Interviewer: The target is the plasmid maintenance system killer protein from Posidoniimonas corsicana, and the site spans strands, helices and the loops near them. The binder is a nanobody, numbered sequentially along its chain.

The target sequence is: MEVRHVDSDLEDAERNPEYRGALDRKRLRDFRKVMNVLRQVSNETELLRFRSLNYERLKGKRKHEHSVRTNKQWRLIFEIEKRGGPNNNVLVIKGIEDYH

The starting binder is: QVQLVESGGGLVQAGGSLRLSCAASERTFSLGLMGWFRQAPGKEREFVAAISASGRTTDYADSVKGRFTISRDNNKNTISLQMNSLKPEDTAVYYCAASRLFGLSVDEDIFKHWGQGTQVTVSS

This is the structural model for those sequences.
Amino acid sequence: MEVRHVDSDLEDAERNPEYRGALDRKRLRDFRKVMNVLRQVSNETELLRFRSLNYERLKGKRKHEHSVRTNKQWRLIFEIEKRGGPNNNVLVIKGIEDYH
Amino acid sequence: QVQLVESGGGLVQAGGSLRLSCAASERTFSLGLMGWFRQAPGKEREFVAAISASGRTTDYADSVKGRFTISRDNNKNTISLQMNSLKPEDTAVYYCAASRLFGLSVDEDIFKHWGQGTQVTVSS
């Protein structure tokens, strides 16, 4: 899917092999693995095929947010920007948060 | 238990400047995204500014763009808000907040930790 970063530090973390920032090596590796999957799928419902990602929509006041796990402790938060077709949606990457 | 303590509030004339500071009981680097919110009497609390964990990415409410600057000193475990060209409409209690998000969001619900607030009053 098309991806847009709202945080330039996370964009740098995904794309820059020389990245030195807020994410340690383990979180960086896990983040990059998940980003590769997000870029390869055609739509968000395909994420359900990746059981380890535990794709879900958040609830309550956060119901516009979606998550996938990067590991047992951390999850990637994104929103979906609709662009007039089921396969034209854009993933808006918000960040990585402590799930527990 | 994280604790956030705001300081630097007070009374200032319109057109003046004020610098708010927020001290954290944990390293600010580990607190992730931090920011400032404000609440005027009789109004809902509103977003003012946010800064990413690294300090590289910032965002501002439209009403303060060009006048306010958020900054972060992870060595001193502080964030700051430099407020210039103050207007009576900026009068509010200002709150420091932290999210443990490594990213950027202006959504109040992602911020899990809050200070007690500091009063800023701008007189005409």
């Amino acid at each position: 899917m098309e991806v847009r970063h709202v945080d330039s530090d996370l964009e740098d973390a995904e794309r820059n092999p020389e990245y030195r920032g807020a994410l340690d090596r383990k979180r960086l590796r896990d983040f990059r693995k998940v980003m590769n999957v997000l870029r390869q799928v055609s739509n968000e419902t395909e994420l359900l095929r990746f059981r380890s990602l535990n794709y879900e929509r958040l609830k309550g006041k956060r119901k516009h947010e979606h998550s996938v796990r990067t590991n047992k402790q951390w999850r990637l938060i994104f929103e979906i920007e609709k662009r007039g077709g089921p396969n034209n949606n854009v993933l808006v990457i918000k960040g990585i948060e402590d799930y527990h | 238990q994280v604790q956030l303590v705001e300081s630097g509030g007070g009374l200032v004339q319109a057109g003046g400047s004020l610098r708010l500071s927020c001290a954290a009981s944990e390293r600010t680097f580990s607190l992730g995204l931090m920011g400032w919110f404000r609440q005027a009497p009789g109004k809902e609390r509103e977003f003012v500014a946010a800064i990413s964990a690294s300090g590289r990415t910032t965002d501002y409410a439209d009403s303060v763009k060009g006048r306010f600057t958020i900054s972060r000193d992870n060595n001193k475990n502080t964030i700051s808000l430099q407020m210039n060209s103050l207007k009576p409409e900026d009068t509010a209690v200002y709150y420091c907040a932290a999210s443990r998000l490594f990213g950027l969001s202006v959504d109040e619900d992602i911020f899990k930790h809050w200070g007690q607030g500091t009063q800023v009053t701008v007189s005409s």

How do they meet?

Designer: The binder's CDR3 loop runs along target K94 to E97 and reaches target K61 to E65, while CDR2 faces an acidic stretch, target D7 to D12. All structures and outcomes here are computed predictions, unverified by measurement. Each round mutates the parent, the best design so far.

Interviewer: Binder S52, in CDR2, grazes target D7. Would S to R at position 52 strengthen the grip?

Designer: No, the predicted grip is far weaker, and the binder has no reliable placement. Arginine complements acidic neighbours in charge, but probably needs more room than serine leaves.

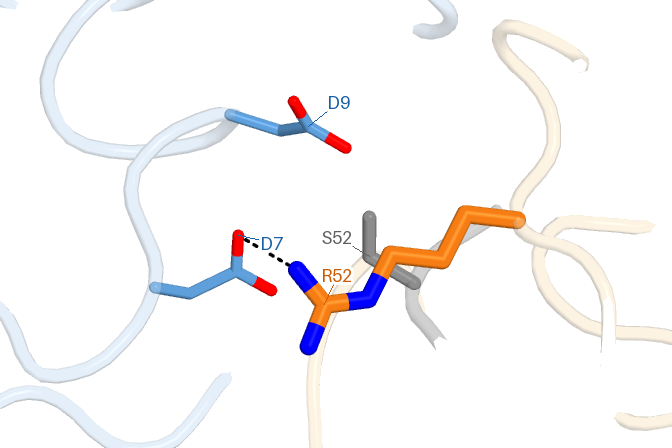
S to R at position 52, with the old side chain gray, the new one orange, and target D7 and D9 blue. In every panel, a dashed line is a polar contact in that particular model; the text follows the consensus of the predictions, so the two can differ.

Interviewer: In CDR3, binder L101 rests on target G95, I96 and E97. Binder F102 lies against target A22, L23 and W74, with a backbone hydrogen bond to I96. Give me a call on L to Y at position 101 plus F to S at position 102: keep, cut, or indifferent?

Designer: Cut; predicted binding worsens greatly, with no dependable pose. Serine may leave a hydrophobic patch uncovered, though the paired mutations can't be judged separately.

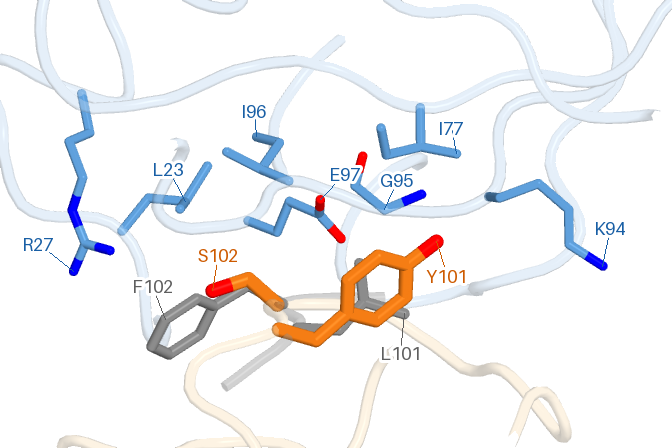
L to Y at position 101 and F to S at position 102, with target L23, R27, I77 and K94 to E97.

Interviewer: Binder F29, in CDR1, leans on target A22. How does binding shift, if at all, with F to R at position 29?

Designer: Predicted binding hardly shifts, so the parent stays. Arginine makes no lasting contact, suggesting the ring contributes little.

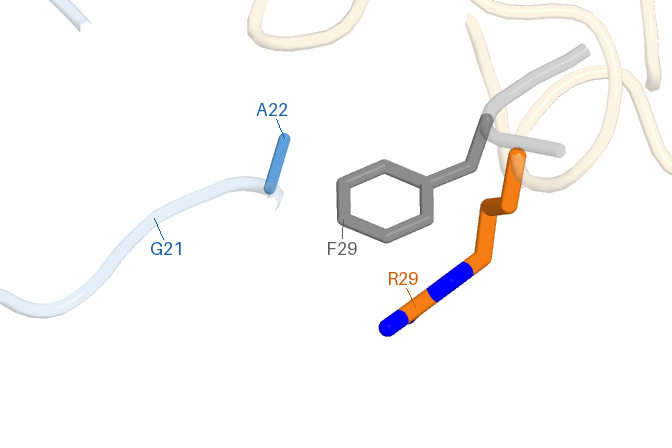
F to R at position 29, with target G21 and A22.

Interviewer: Binder D107, in CDR3, hydrogen-bonds to target H64 and sits near target E65, another negative charge. Would D to F at position 107 tighten the hold?

Designer: No, it weakens the modelled hold. Phenylalanine only brushes target E65 and E79. A large, oily ring probably suits this charged surface poorly.

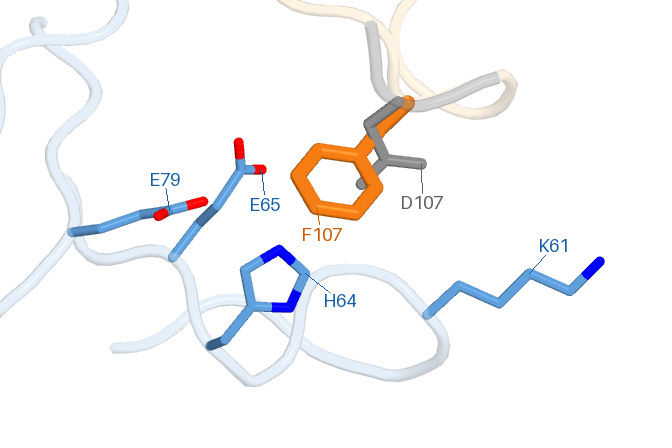
D to F at position 107, with target K61, H64, E65 and E79.

Interviewer: Binder F102 covers target A22, L23 and W74, while binder I110, also in CDR3, rests against target R62. F to N at position 102 with I to T at position 110: keep, cut, or indifferent?

Designer: Cut; computed binding falls steeply, and the binder's placement is uncertain. Both mutations trade hydrophobic side chains for polar ones, so either could be responsible.

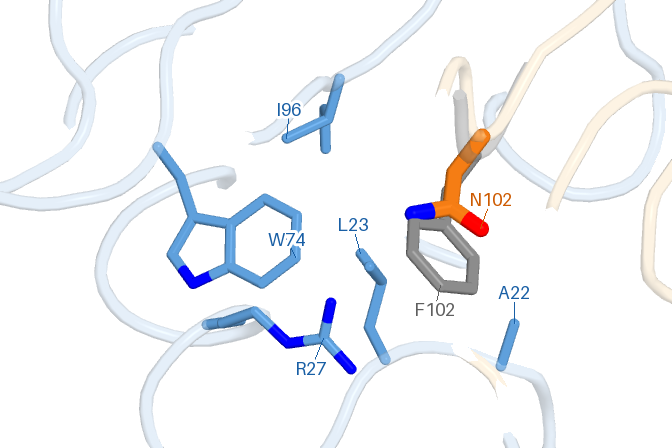
F to N at position 102, with target A22, L23, W74 and I96.

Interviewer: Can you tell me how binding shifts with I to L at position 110 alone, at that contact with target R62?

Designer: It shifts downward in the prediction, leaving no trustworthy pose to explain why. The two residues are equal in size, so branching close to the backbone, which leucine lacks, may matter.

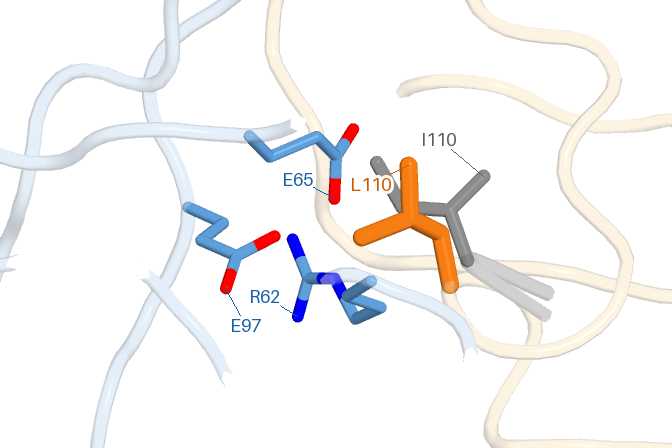
I to L at position 110, with target R62, E65 and E97.

Interviewer: Binder A53, in CDR2, just reaches target A22. Would A to R at position 53 strengthen the grip?

Designer: No, the expected grip weakens, and no clear binding arrangement emerges. A long, charged side chain may be hard to accommodate in place of a methyl group.

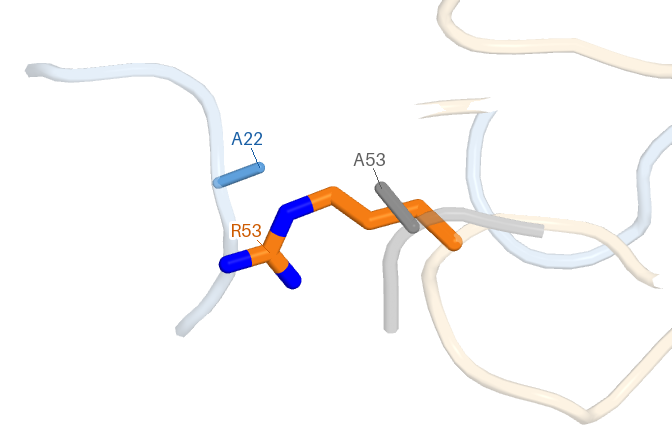
A to R at position 53, with target A22.

Interviewer: Back to binder F102, on target A22, L23 and W74. What's your call on F to H at position 102 by itself?

Designer: Cut; predicted binding is far worse, with the pose unresolved. Histidine keeps a ring but is more polar, so this patch seems to need hydrophobic character.

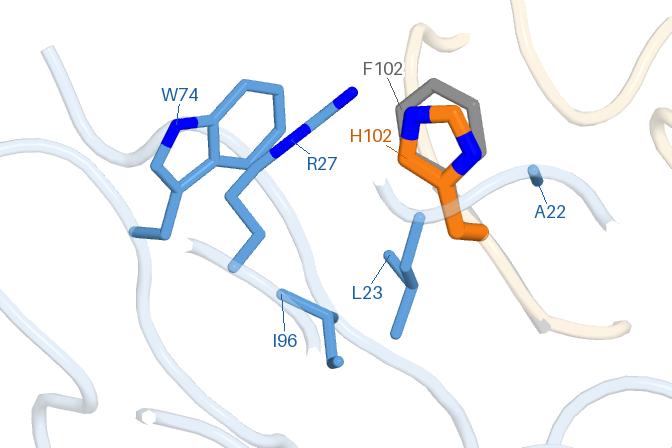
F to H at position 102, with target A22, L23, W74 and I96.

Interviewer: Binder L101 lies across target G95, I96 and E97. Which way, if any, does binding move with L to F at position 101?

Designer: Predicted binding moves upward, and this becomes the parent. Phenylalanine keeps target G95 and E97 and exchanges I96 for I77 and K94. Elsewhere, binder R56 settles against target D9. Glycine has no side chain, so G95 plausibly leaves a shallow space that a broad ring fills well.

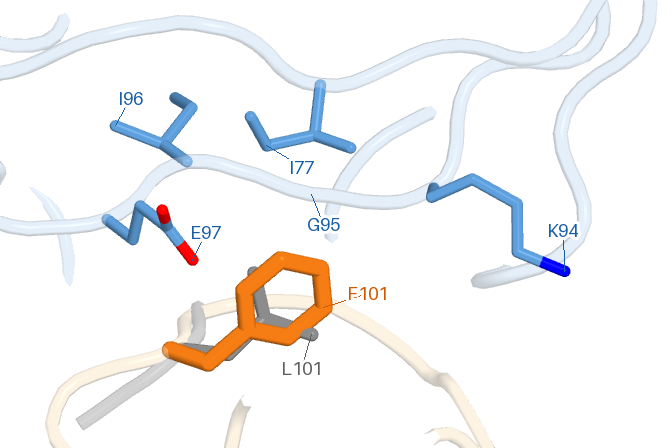
L to F at position 101, with target I77 and K94 to E97.

Interviewer: Binder S105, in CDR3, has no stable contact with the target. Would S to P at position 105 improve the grip?

Designer: No, the modelled grip weakens drastically, and the binder can't be placed with confidence. Proline restricts the backbone and removes its amide hydrogen, which could distort the loop that meets the target's strand.

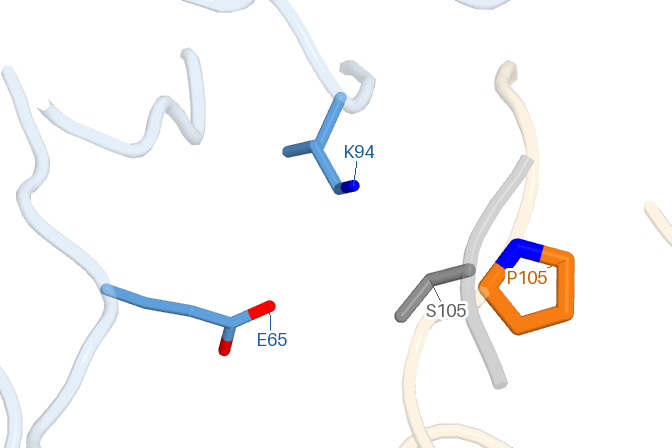
S to P at position 105, with target E65 and K94.

Interviewer: Binder R56, in CDR2, presses against target D9 and forms a salt bridge with it. R to T at position 56: keep, cut, or indifferent?

Designer: Indifferent; predicted binding is about flat, and arginine stays. Threonine only skims target D7, S8 and D9. The bridge apparently adds little, perhaps because water competes for both charges.

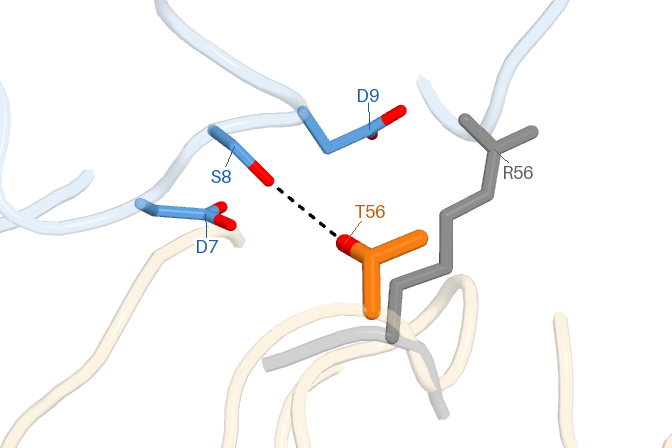
R to T at position 56, with target D7, S8 and D9.

Interviewer: In this parent, binder S52 lightly touches target D7 and D9. How does binding shift with S to R at position 52 now?

Designer: It again shifts far downward in the prediction, without a credible pose. Seeing this in two parents supports the idea that space here is tight.

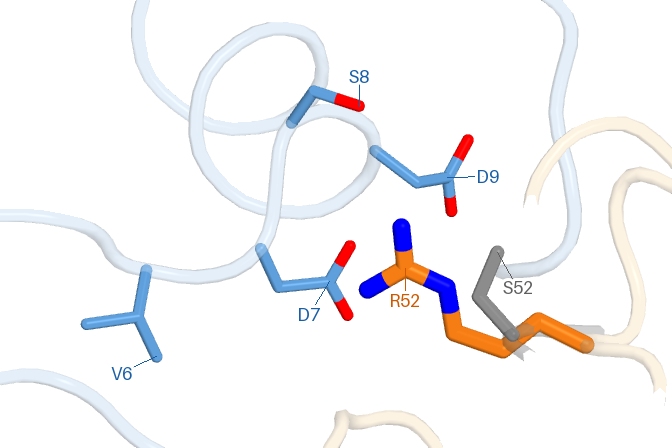
S to R at position 52, with target V6, D7, S8 and D9.

Interviewer: Binder F101 sits against target I77, K94, G95 and E97. Would F to N at position 101 strengthen the hold?

Designer: No, the computed hold is much weaker. Asparagine retains only target E97 and adds a hydrogen bond to the backbone of target D98. Binder F102 loses its packing with target W74, as does binder R56 with target D9. Meanwhile, the backbone of binder G103 hydrogen-bonds to target D7, and binder D107 leaves target E65 for R62. These gains apparently can't replace the ring's hydrophobic coverage.

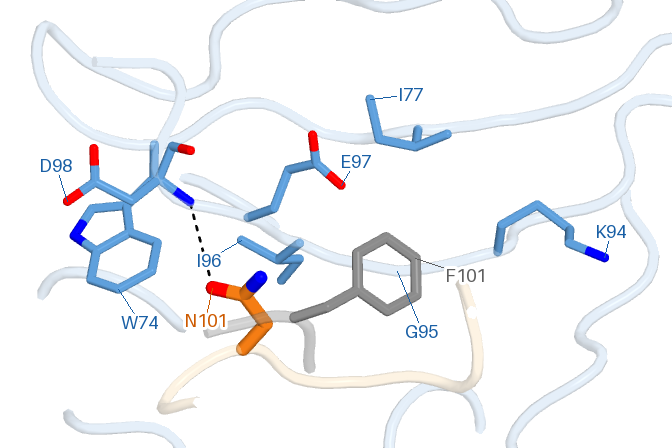
F to N at position 101, with target W74, I77 and K94 to D98.

Interviewer: In CDR3, binder G103 grazes target D7, K94 and G95, and binder D107 is near target E65. Your call on G to R at position 103 with D to Y at position 107?

Designer: Cut; expected binding worsens sharply, and no pose is convincing. Arginine could crowd the strand, or tyrosine could be too bulky, as phenylalanine seems to be there. This round can't distinguish them.

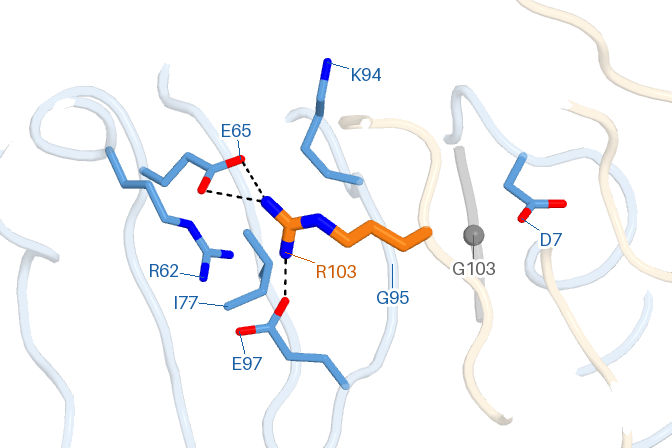
G to R at position 103, with target D7, K94, G95 and neighbours.

Interviewer: Binder R56 still has its salt bridge to target D9. Does binding shift with R to K at position 56?

Designer: It doesn't shift appreciably in the prediction, so the parent stands. Lysine keeps the charge but makes only glancing contact with target S8, D9 and D12, again suggesting the bridge is dispensable.

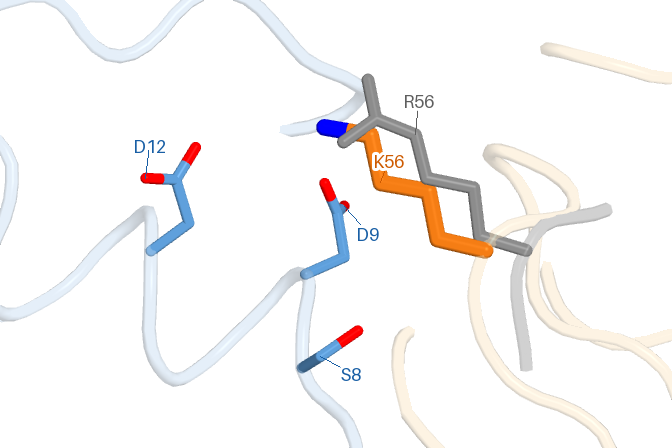
R to K at position 56, with target S8, D9 and D12.

Interviewer: Binder F102 now rests on target A22 and W74, its backbone bonded to target I96. Binder I110 only brushes target R62 and E97. Would F to L at position 102 with I to V at position 110 strengthen the grip?

Designer: Yes, predicted binding strengthens, and both mutations enter the parent. Leucine sits against target A22 and L23 and keeps the backbone bond, while valine grazes target R62. Packing is lost between binder F29 and target A22, and between binder R56 and target D9. Position 102 seems to manage without a ring if it stays hydrophobic, and valine preserves isoleucine's branching, but neither mutation can take the credit alone.

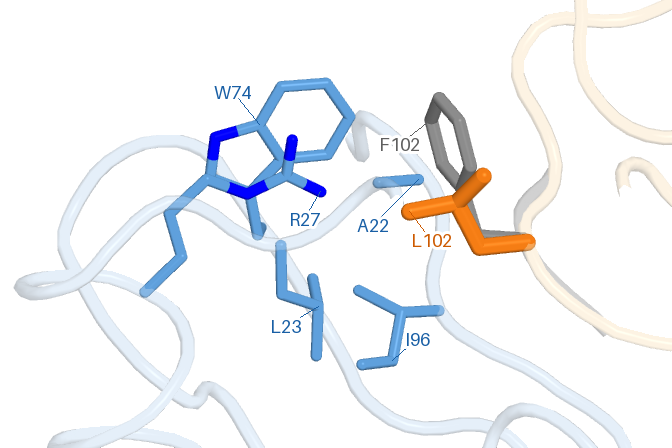
F to L at position 102, with target A22, L23, W74 and I96.

Interviewer: Binder D107 remains near target E65. D to T at position 107: keep, cut, or indifferent?

Designer: Keep; modelled binding improves, making this the parent. Threonine lightly touches target K61, R62, H64 and E65. It probably relieves repulsion between negative charges while staying small and polar, unlike phenylalanine.

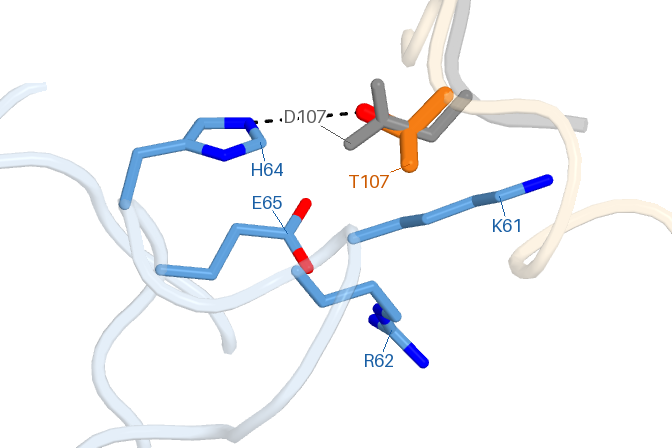
D to T at position 107, with target K61, R62, H64 and E65.

Interviewer: Binder F29 now has no persistent target contact. How does binding shift, if at all, with F to S at position 29?

Designer: Predicted binding stays about level, and the parent is unchanged. Serine finds no steady partner either, so this position appears peripheral.

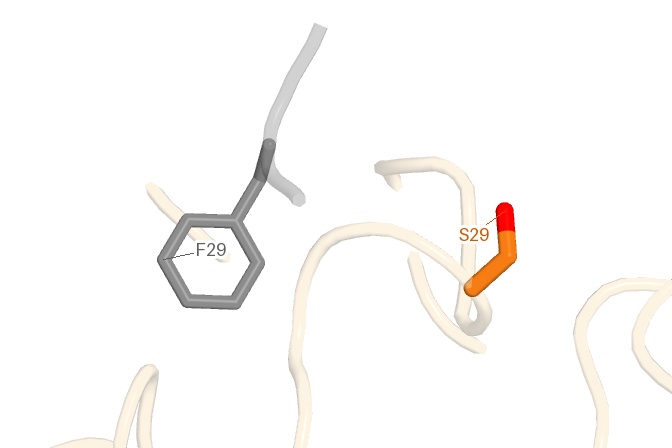
F to S at position 29, with the old binder laid onto the new pose and no target residue close enough to draw.

Interviewer: Which design is best overall?

Designer: The one carrying L to F at position 101, F to L at position 102, D to T at position 107 and I to V at position 110. It is predicted to bind far better than the starting design, with a confidently modelled interface.

Its sequence is: QVQLVESGGGLVQAGGSLRLSCAASERTFSLGLMGWFRQAPGKEREFVAAISASGRTTDYADSVKGRFTISRDNNKNTISLQMNSLKPEDTAVYYCAASRFLGLSVTEDVFKHWGQGTQVTVSS

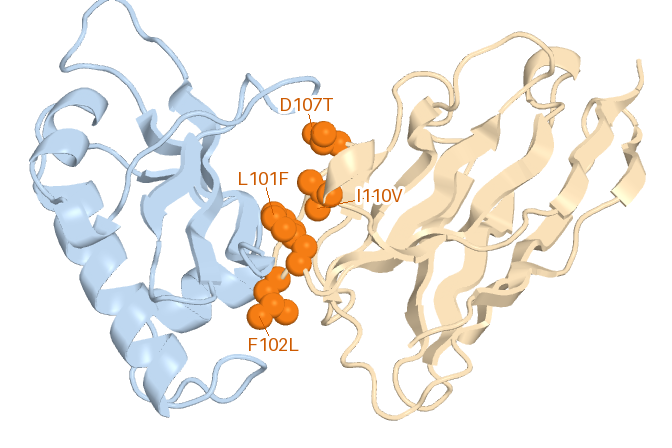
The whole final complex, with the target pale blue, the binder pale orange and side chains that differ from the start as orange spheres.

Interviewer: What does this target want from a binder?

Designer: The predictions favor a hydrophobic pair in CDR3: phenylalanine at 101 over target I77, K94, G95 and E97, and a nonpolar residue such as leucine at 102 against target A22 and L23. Backbone hydrogen bonds join binder L102 and L104 to target I96 and K94, respectively. They also favor a small, neutral, polar residue at 107, and valine or isoleucine at 110.

In CDR2, binder S54 and T57 hydrogen-bond to target D7 through D9, though their importance is untested. Binder positions 29 and 56 tolerate the substitutions tried. The predictions argue against asparagine at 101, polar residues at 102, arginine at 52 or 53, proline at 105, a bulky ring at 107 and leucine at 110.